The target is the bacterial CRISPR type III-B/RAMP module-associated protein Cmr5.

Target sequence: MKQMLEQKRAAHALRLVRLPAAQNRDWARKMATHINKTPIRILNNGLGQALAFLVADNGGARGDRRKESGVLYDHLTEWLCGEPDEAHPRRIYPAGDLLERLMEGDQAQYFRAQEEALALFVWLRKFADAYLKTEEQEGAR

Starting minibinder sequence: SDEEQEEFNEFLEQIKRVLKQSTNPIQRRTLVLLFAAVLAIQGEGLASLSPRERRRVRREIRRLRRQVRRNPGIDFSPEIRRLMREYLN

Predicted structure:
């Protein structure tokens, strides 16, 4: 067994929190919030509703700009949709929009995608704590 | 309530049926966004809405359901933006 699956999950998660946009404090704060809340939504309401929230929060706007929620959504789409490859060994759905693919897929694919998303969020939360958290965010609650 | 949830489920299934028949990429994306907004309202949105707001959103859902049935090719982007602004956060 090649490179460990957890190493690939960590690598994918790291790319999100290391985006150039993360240098902006407002973006980092909002992204960290999404990363912390989304796995809770998955556990409480299922993957479909959690993804729907990200898409709806993004505003649905056609155009030039993606909000933090849309960026997270696209990052999850990249991890779960497309042909499996060395960097993305656990892709479950054909290439395309993740929520659309969930709507078209079967229940077995859905539960595998949910498990895989939660596994990815373990790393996303760790890296959000390391790279995105600010003193203000830690004390805000 | 069970009636409220069933009403949303029926609309969600209707959107999926229209999406299944659509070959227009713009229409498909718009319908996915409508689906996402409706689903988010059903889950997290309703829990945070007042009884008055819940009644209003249900009336809006019924209106949208009729529009999707009659004119599935309409650009729902304005409706999607309004739903998100008013009923999600």
């Amino acid at each position: 067994m090649k490179q460990m699956l957890e190493q690939k999950r960590a690598a994918h998660a790291l790319r999100l929190v290391r985006l150039p946009a993360a240098q902006n404090r407002d973006w980092a704060r909002k992204m960290a919030t999404h990363i912390n809340k989304t796995p809770i939504r998955i556990l409480n309401n299922g993957l479909g509703q959690a993804l729907a929230f990200l898409v709806a929060d993004n505003g649905g706007a056609r155009g030039d700009r993606r909000k933090e929620s849309g960026v997270l959504y696209d990052h999850l789409t990249e991890w779960l949709c497309g042909e499996p490859d060395e960097a993305h060994p656990r892709r479950i759905y054909p290439a395309g929009d993740l929520l659309e693919r969930l709507m078209e897929g079967d229940q077995a694919q859905y539960f595998r995608a949910q498990e895989e998303a939660l596994a990815l969020f373990v790393w996303l939360r760790k890296f959000a704590d390391a790279y995105l958290k600010t003193e203000e965010q830690e004390g805000a609650r | 309530s069970d009636e409220e949830q069933e009403e949303f489920n029926e609309f969600l299934e209707q959107i999926k049926r229209v999406l299944k028949q659509s070959t227009n990429p713009i229409q498909r994306r718009t319908l996915v966004l409508l689906f996402a907004a409706v689903l988010a309202i059903q889950g997290e949105g309703l829990a945070s809405l007042s009884p008055r707001e819940r009644r209003r959103v249900r009336r809006e859902i019924r209106r949208l359901r009729r529009q999707v049935r009659r004119n599935p090719g309409i650009d729902f982007s304005p409706e999607i933006r309004r739903l998100m602004r008013e009923y999600l956060n």

Every structure and binding outcome described here is predicted by computation, and none has been measured.

The first mutant makes two edits, F35Q and E44I, in the starting binder, which is the template until something outperforms it. Binder Phe35 rests against target Leu99 and Met103, while binder Glu44 forms a salt bridge with target Arg41 and touches Phe53. Predicted binding is weaker, and no reliable complex emerges. Either the lost aromatic surface or the lost charge pair could be responsible.

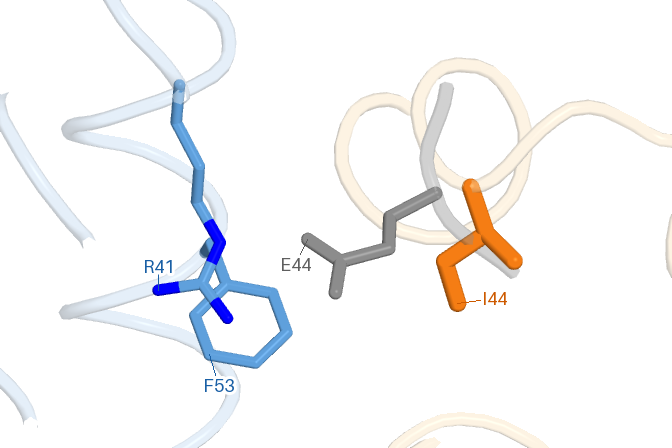
E44I overlaid on the template's pose, with the old side chain in gray, the new one in orange, and target Arg41 and Phe53 in blue. In every panel, a dashed line is a polar contact in that particular model; the description keeps to bonds found in a majority of the models.

Next come L19F and R28E. Binder Leu19 touches target Met103, and binder Arg28 pairs with target Glu100 and Glu104. The mutant underperforms in silico and cannot be placed with confidence. Charge reversal is the likely problem, since it would put a carboxylate beside two others.

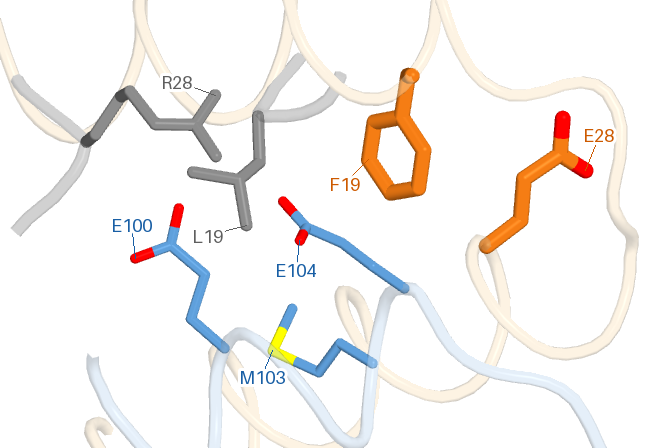
R28E and L19F overlaid on the template's pose, near target Glu100, Met103 and Glu104.

T30W enlarges a binder residue with no steady target contact, and F35V shrinks the one lying against target Leu99 and Met103. Predicted affinity falls, leaving the binding geometry uncertain. Valine may be too short to cover this hydrophobic patch, although the tryptophan could also interfere.

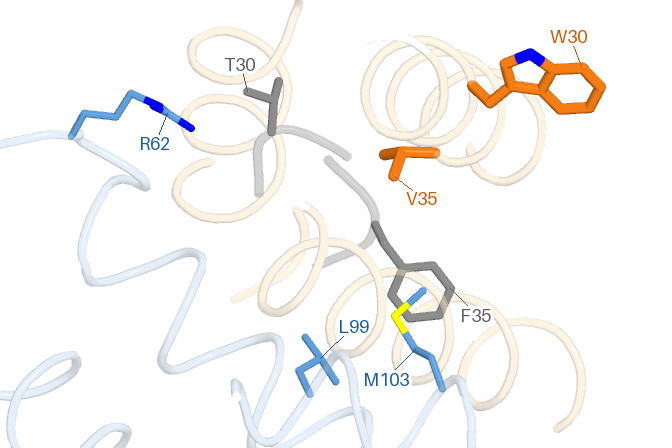
F35V and T30W overlaid on the template's pose, with target Arg62, Leu99 and Met103.

F35W puts a larger ring at that same patch, together with G43N at a binder glycine that only grazes target Gln49. The modelled interaction gets weaker, with no dependable pose to inspect. The indole may not fit where phenylalanine does, or the binder's backbone may need glycine's freedom.

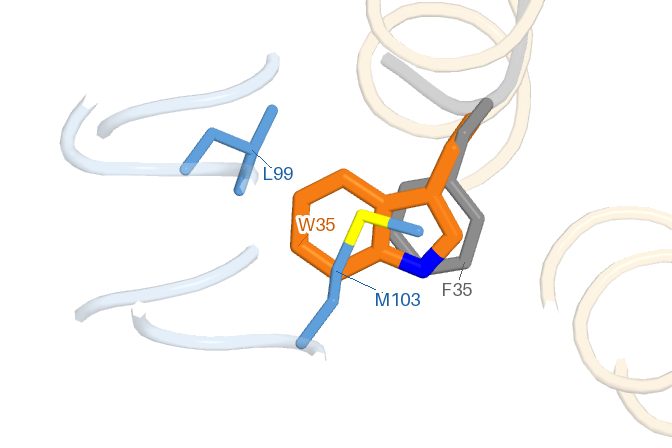
F35W overlaid on the template's pose, beside target Leu99 and Met103.

K16Y replaces a binder lysine that leans on target Met103, and E44D shortens the acid that meets target Arg41 and Phe53. Predicted binding is weaker. Without a trustworthy complex, the contacts cannot explain why. Aspartate at least preserves the charge, so the tyrosine is the bigger chemical change.

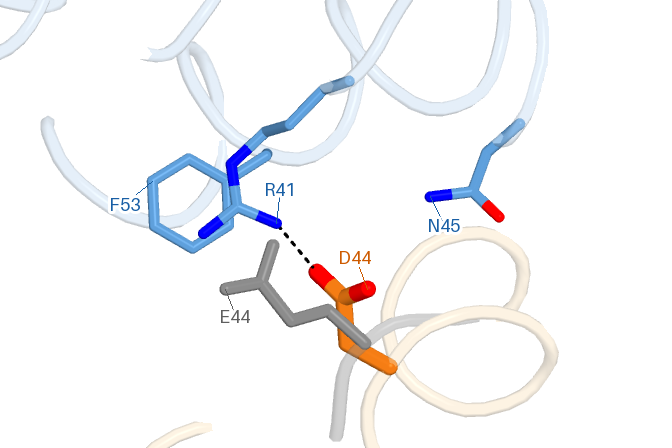
E44D with target Arg41, Asn45 and Phe53.

V32F and L39K both alter the binder's second helix, where Val32 touches target Glu100 and Leu39 lies against target Gln49 and Ala52. This pair underperforms in silico and yields no settled pose. A ring at position 32 may crowd the interface, and a partly buried lysine would pay for shedding its water.

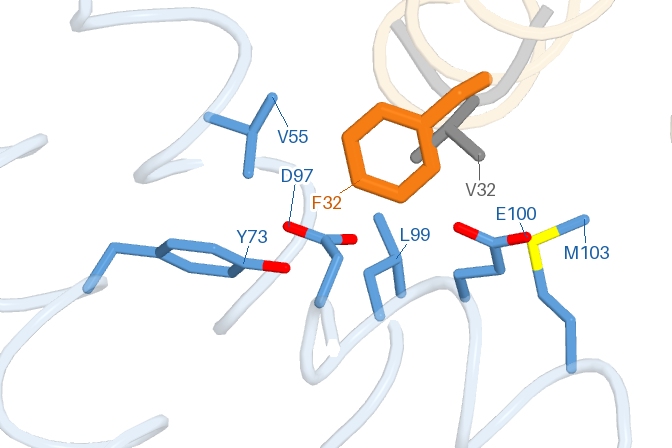
V32F overlaid on the template's pose, among target Val55, Tyr73, Asp97, Leu99, Glu100 and Met103.

Another mutant combines I26R, at a binder position with no steady partner, and L39H, at the leucine facing target Gln49 and Ala52. Predicted affinity falls, and the binder's placement is unclear. The flat, polar histidine is plausibly a poor substitute for leucine, though its effect is not isolated.

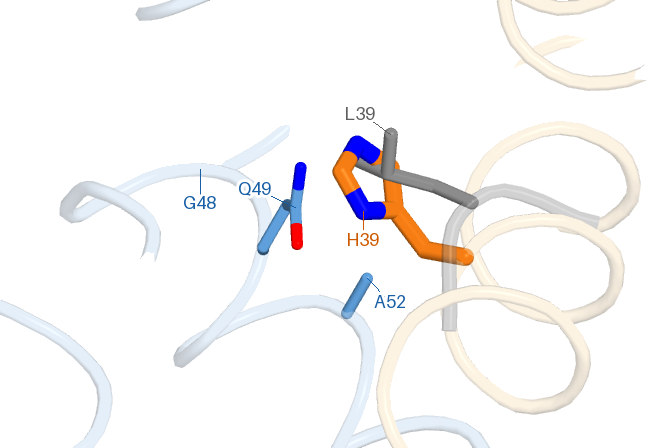
L39H beside target Gly48, Gln49 and Ala52.

Q14E and L19F lie in the binder's first helix. Gln14 has no lasting target contact, while Leu19 touches target Met103. The modelled interaction gets stronger, and both edits enter the template. Binder Phe19 spreads across target Glu100, Met103 and Glu104, while Glu14 has no partner and binder Leu33 loses touch with target Gly60. The broader ring probably supplies the gain, which also points to R28E as the harmful edit in the earlier pairing with L19F.

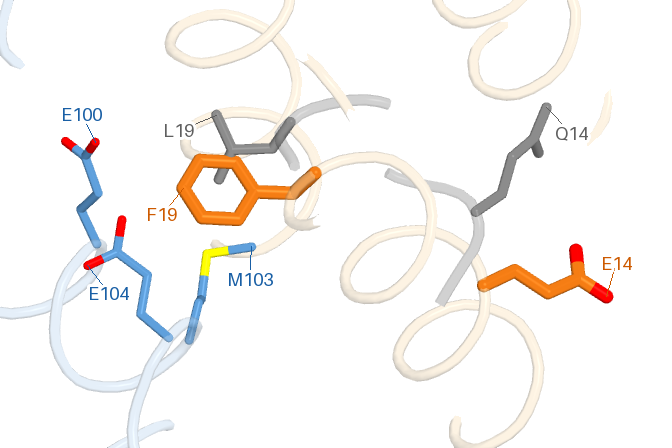
L19F and Q14E, with target Glu100, Met103 and Glu104.

E44S removes the binder acid that engages target Arg41 and Phe53, and D75E lengthens a binder loop residue with no steady contact. Predicted binding is much weaker, and no credible complex forms. Serine is short and neutral, so loss of the salt bridge is the simplest explanation.

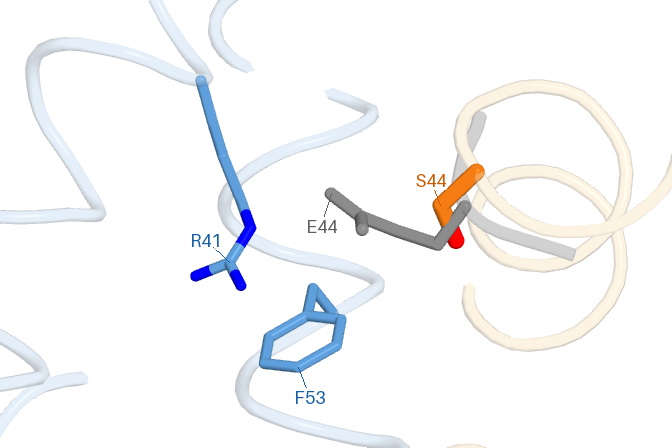
E44S overlaid on the template's pose, near target Arg41 and Phe53.

E44D returns at the same site, now with R81N in the binder's fourth helix. Arg81 touches target Gly59 and hydrogen bonds to its backbone. Predicted affinity is about unchanged, and the template stays. Binder Asp44 keeps the bridge to target Arg41 but loses Phe53, while binder Asn81 preserves the Gly59 contacts. Charge therefore seems to matter more than length at position 44, which casts suspicion on K16Y in the earlier mutant carrying E44D.

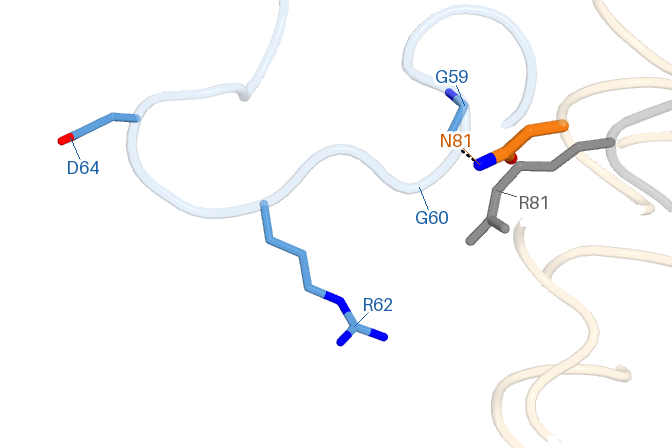
R81N with target Gly59, Gly60, Arg62 and Asp64.

L39H is now paired with E44W. In this template, binder Leu39 covers target Gly48, Gln49 and Ala52, and binder Glu44 still meets target Arg41 and Phe53. The mutant underperforms in silico, with a pose too uncertain to read. Tryptophan cannot form the salt bridge, and histidine may again disturb the packing.

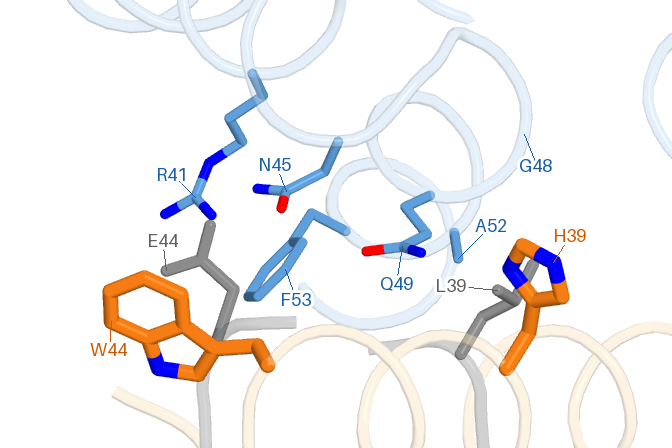
L39H and E44W, with target Arg41, Asn45, Gly48, Gln49, Ala52 and Phe53.

R29E reverses the charge of a binder arginine that brushes target Arg62, while S77K changes a fourth-helix serine with no regular contact. Predicted affinity rises sharply, and both edits are carried forward. Binder Glu29 forms a salt bridge with Arg62, despite lying near target Glu100, and Lys77 finds no steady partner. Binder Val32, Leu33 and Ala40 gain contacts with target Arg62, Gly60 and Ala52, respectively. Turning repulsion into attraction probably lets the second helix settle against the target loop.

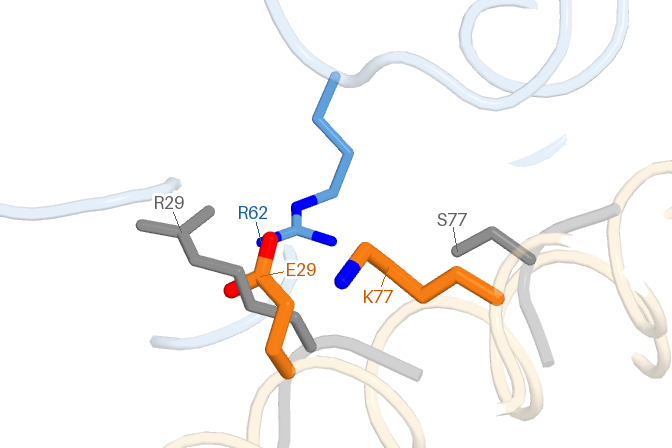
R29E and S77K, with target Arg62.

K20I and A36G follow. Binder Lys20 lies along target Glu104, and binder Ala36 sits against target Ala52 and Val55. The modelled interaction gets much weaker, and no convincing arrangement is found. Glycine removes a packing methyl group and tends to destabilize helices, while isoleucine removes a positive charge beside an acid. Either could account for the drop.

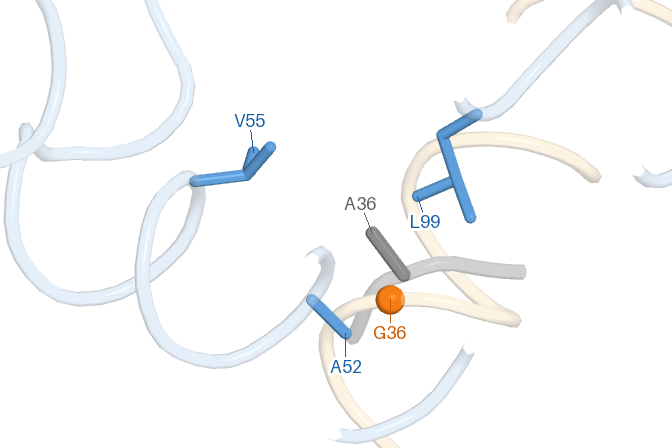
A36G with target Ala52, Val55 and Leu99.

F19V and F35I exchange two binder rings for branched aliphatic side chains. Phe19 spans target Glu100, Met103 and Glu104, and Phe35 covers target Leu99 and Met103. Predicted binding is far weaker, with no reliable pose. Both replacements are hydrophobic, so the surface around Met103 appears to require size and shape as well, although the two edits cannot be separated.

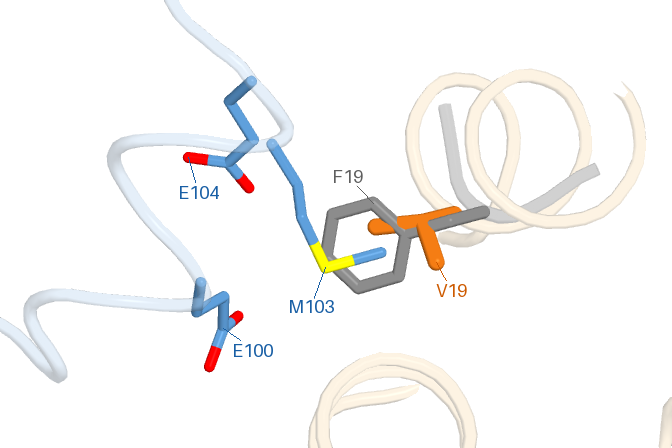
F19V overlaid on the template's pose, beside target Glu100, Met103 and Glu104.

I15A trims a binder residue that just reaches target Met103, and F35Y adds a hydroxyl to the ring on target Leu99 and Met103. In silico, this mutant underperforms by a wide margin. Tyr35 retains both partners, but Ala15 has no steady contact. Target Arg62 loses its bridge to binder Glu29 and its contact with Val32, although binder Arg81 gains a hydrogen bond to the backbone of target Gly59. The hydroxyl, or the space left by isoleucine, may shift how the binder sits.

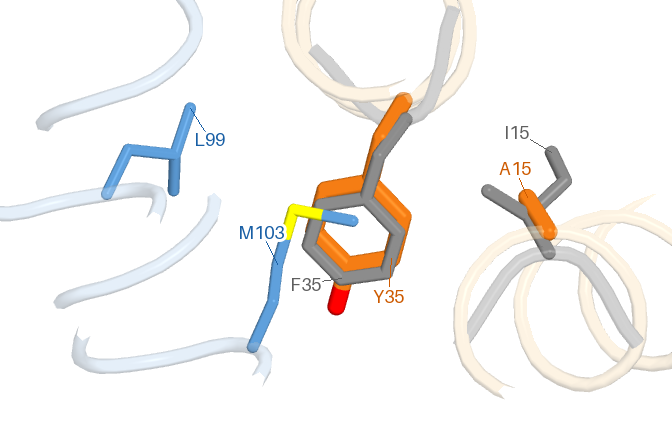
F35Y and I15A, with target Leu99 and Met103.

K20A shortens the binder lysine lying on target Glu104, and L31Y enlarges a leucine at the fringe of target Met103. Predicted affinity falls steeply. Ala20 loses the contact, and Tyr31 still only skims Met103. Binder Glu29 also parts from target Arg62, and binder Phe35 from target Leu99. Both mutants that remove Lys20 fare poorly, suggesting that it helps, but each carries a second edit.

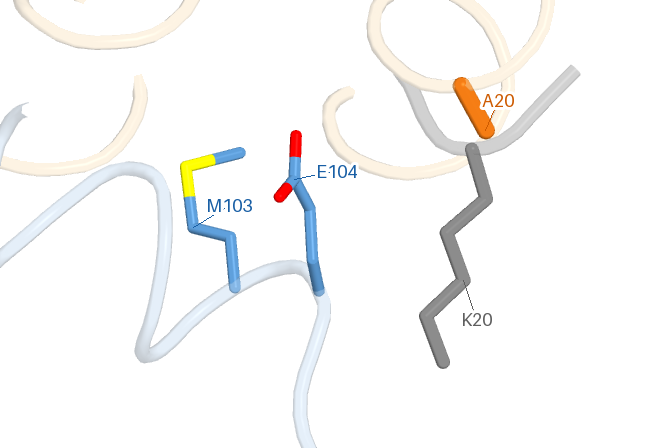
K20A beside target Met103 and Glu104.

A40Y places a large ring where binder Ala40 touches target Ala52, and L88K changes a binder loop residue that grazes target Ala56. The mutant outperforms the template in silico and replaces it. Tyr40 reaches across target Ala52, Phe53 and Ala56, while Lys88 lightly touches target Ala56 and Asp57. Binder Glu29 is no longer close to target Glu100, and binder Met84 loses target Gly60. Wider coverage of the target helix by tyrosine is the likeliest benefit, though lysine near an aspartate may contribute.

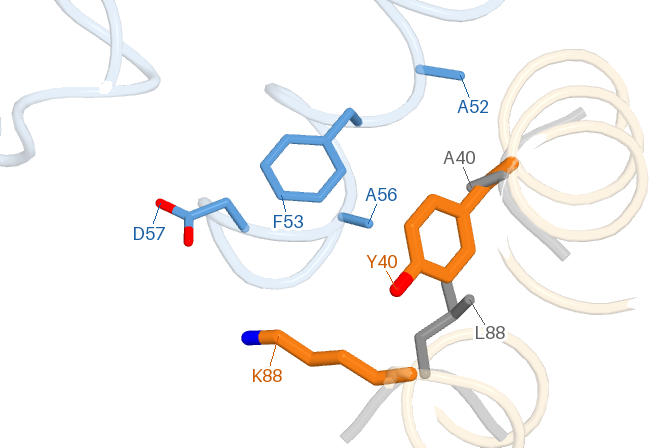
A40Y and L88K, with target Ala52, Phe53, Ala56 and Asp57.

V32Y and L33N alter neighboring binder residues. Val32 nestles among target Arg62, Leu99, Glu100 and Met103, and Leu33 rests on target Gly60. The modelled interaction gets much weaker. Tyr32 trades Arg62 for target Ala61 and Asp97, hydrogen bonding to the latter, while Asn33 only brushes Ala61. Binder Ala36 loses target Val55, and binder Met84 loses both Val55 and Ala56. The bulky ring may wedge the surfaces apart, so that a new hydrogen bond comes at the cost of packing elsewhere.

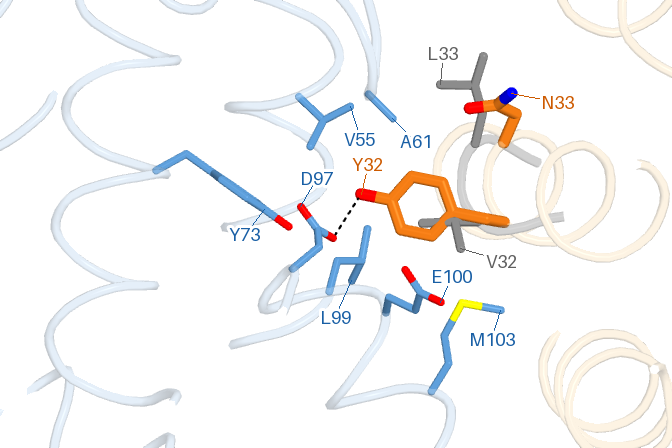
V32Y and L33N among target Val55, Ala61, Tyr73, Asp97, Leu99, Glu100 and Met103.

E29K reverses the binder charge paired with target Arg62, and Y40L replaces the ring covering target Ala52, Phe53 and Ala56. Predicted binding is far weaker. Lys29 pairs with target Glu100, which loses its bridge to binder Arg28, and Leu40 keeps only Phe53. Binder Val32 and Leu33 lose target Arg62 and Gly60, respectively. The lysine probably competes with Arg28 and repels the target loop, while leucine covers less surface than tyrosine.

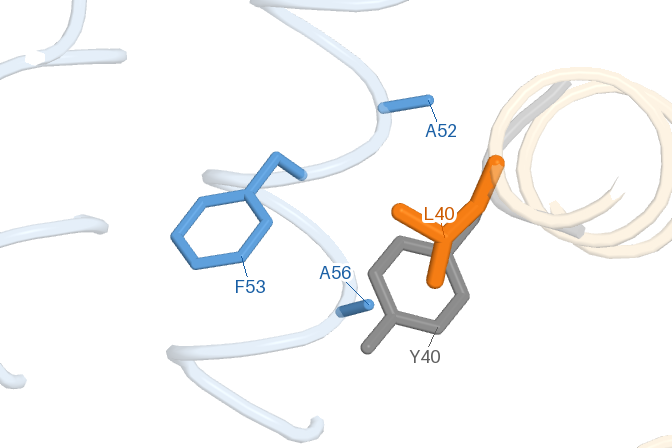
Y40L with target Ala52, Phe53 and Ala56.

The best design overall carries Q14E, L19F, R29E, A40Y, S77K and L88K. Its interface is modelled with confidence, and its predicted binding is much stronger than that of the starting binder.

Final sequence: SDEEQEEFNEFLEEIKRVFKQSTNPIQRETLVLLFAAVLYIQGEGLASLSPRERRRVRREIRRLRRQVRRNPGIDFKPEIRRLMREYKN

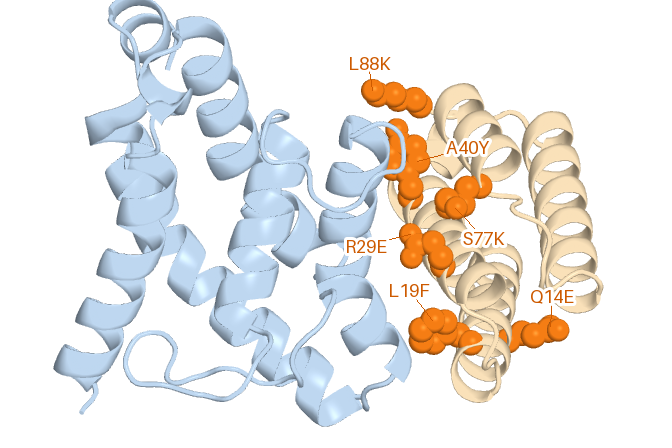
The whole final complex, with the target in pale blue, the binder in pale orange, and side chains that differ from the start as orange spheres.

The predictions favor a binder whose second helix matches the target's charges site by site. That means arginine at binder position 28 for target Glu100 and Glu104, glutamate at 29 for target Arg62, and either glutamate or aspartate at 44 for target Arg41.

Around these charges, they favor closely fitted packing. Binder Phe19 and Phe35 cover the patch around target Met103, supported by Lys16 and Lys20 from the first helix. Binder Leu39 and Tyr40 cover the target helix from Gly48 to Ala56, where binder Gln42 adds a hydrogen bond to target Gln49 and binder Met84 rests on target Val55 and Ala56. Compact side chains, Val32 and Ala36, suit the middle of the binder's face, with Leu33 against the target loop. The edits at binder positions 14, 77 and 88 make little or no contact and may simply be passengers.

The changes to avoid are inferred from paired edits, so each is tentative. The predictions disfavor an acid at binder position 28, a base at 29 and loss of the acid at 44. They also count against aromatic bulk at 32, glycine at 36, polar or charged residues at 39, smaller side chains at 19 or 40, and replacement of Lys16, Lys20 or Phe35.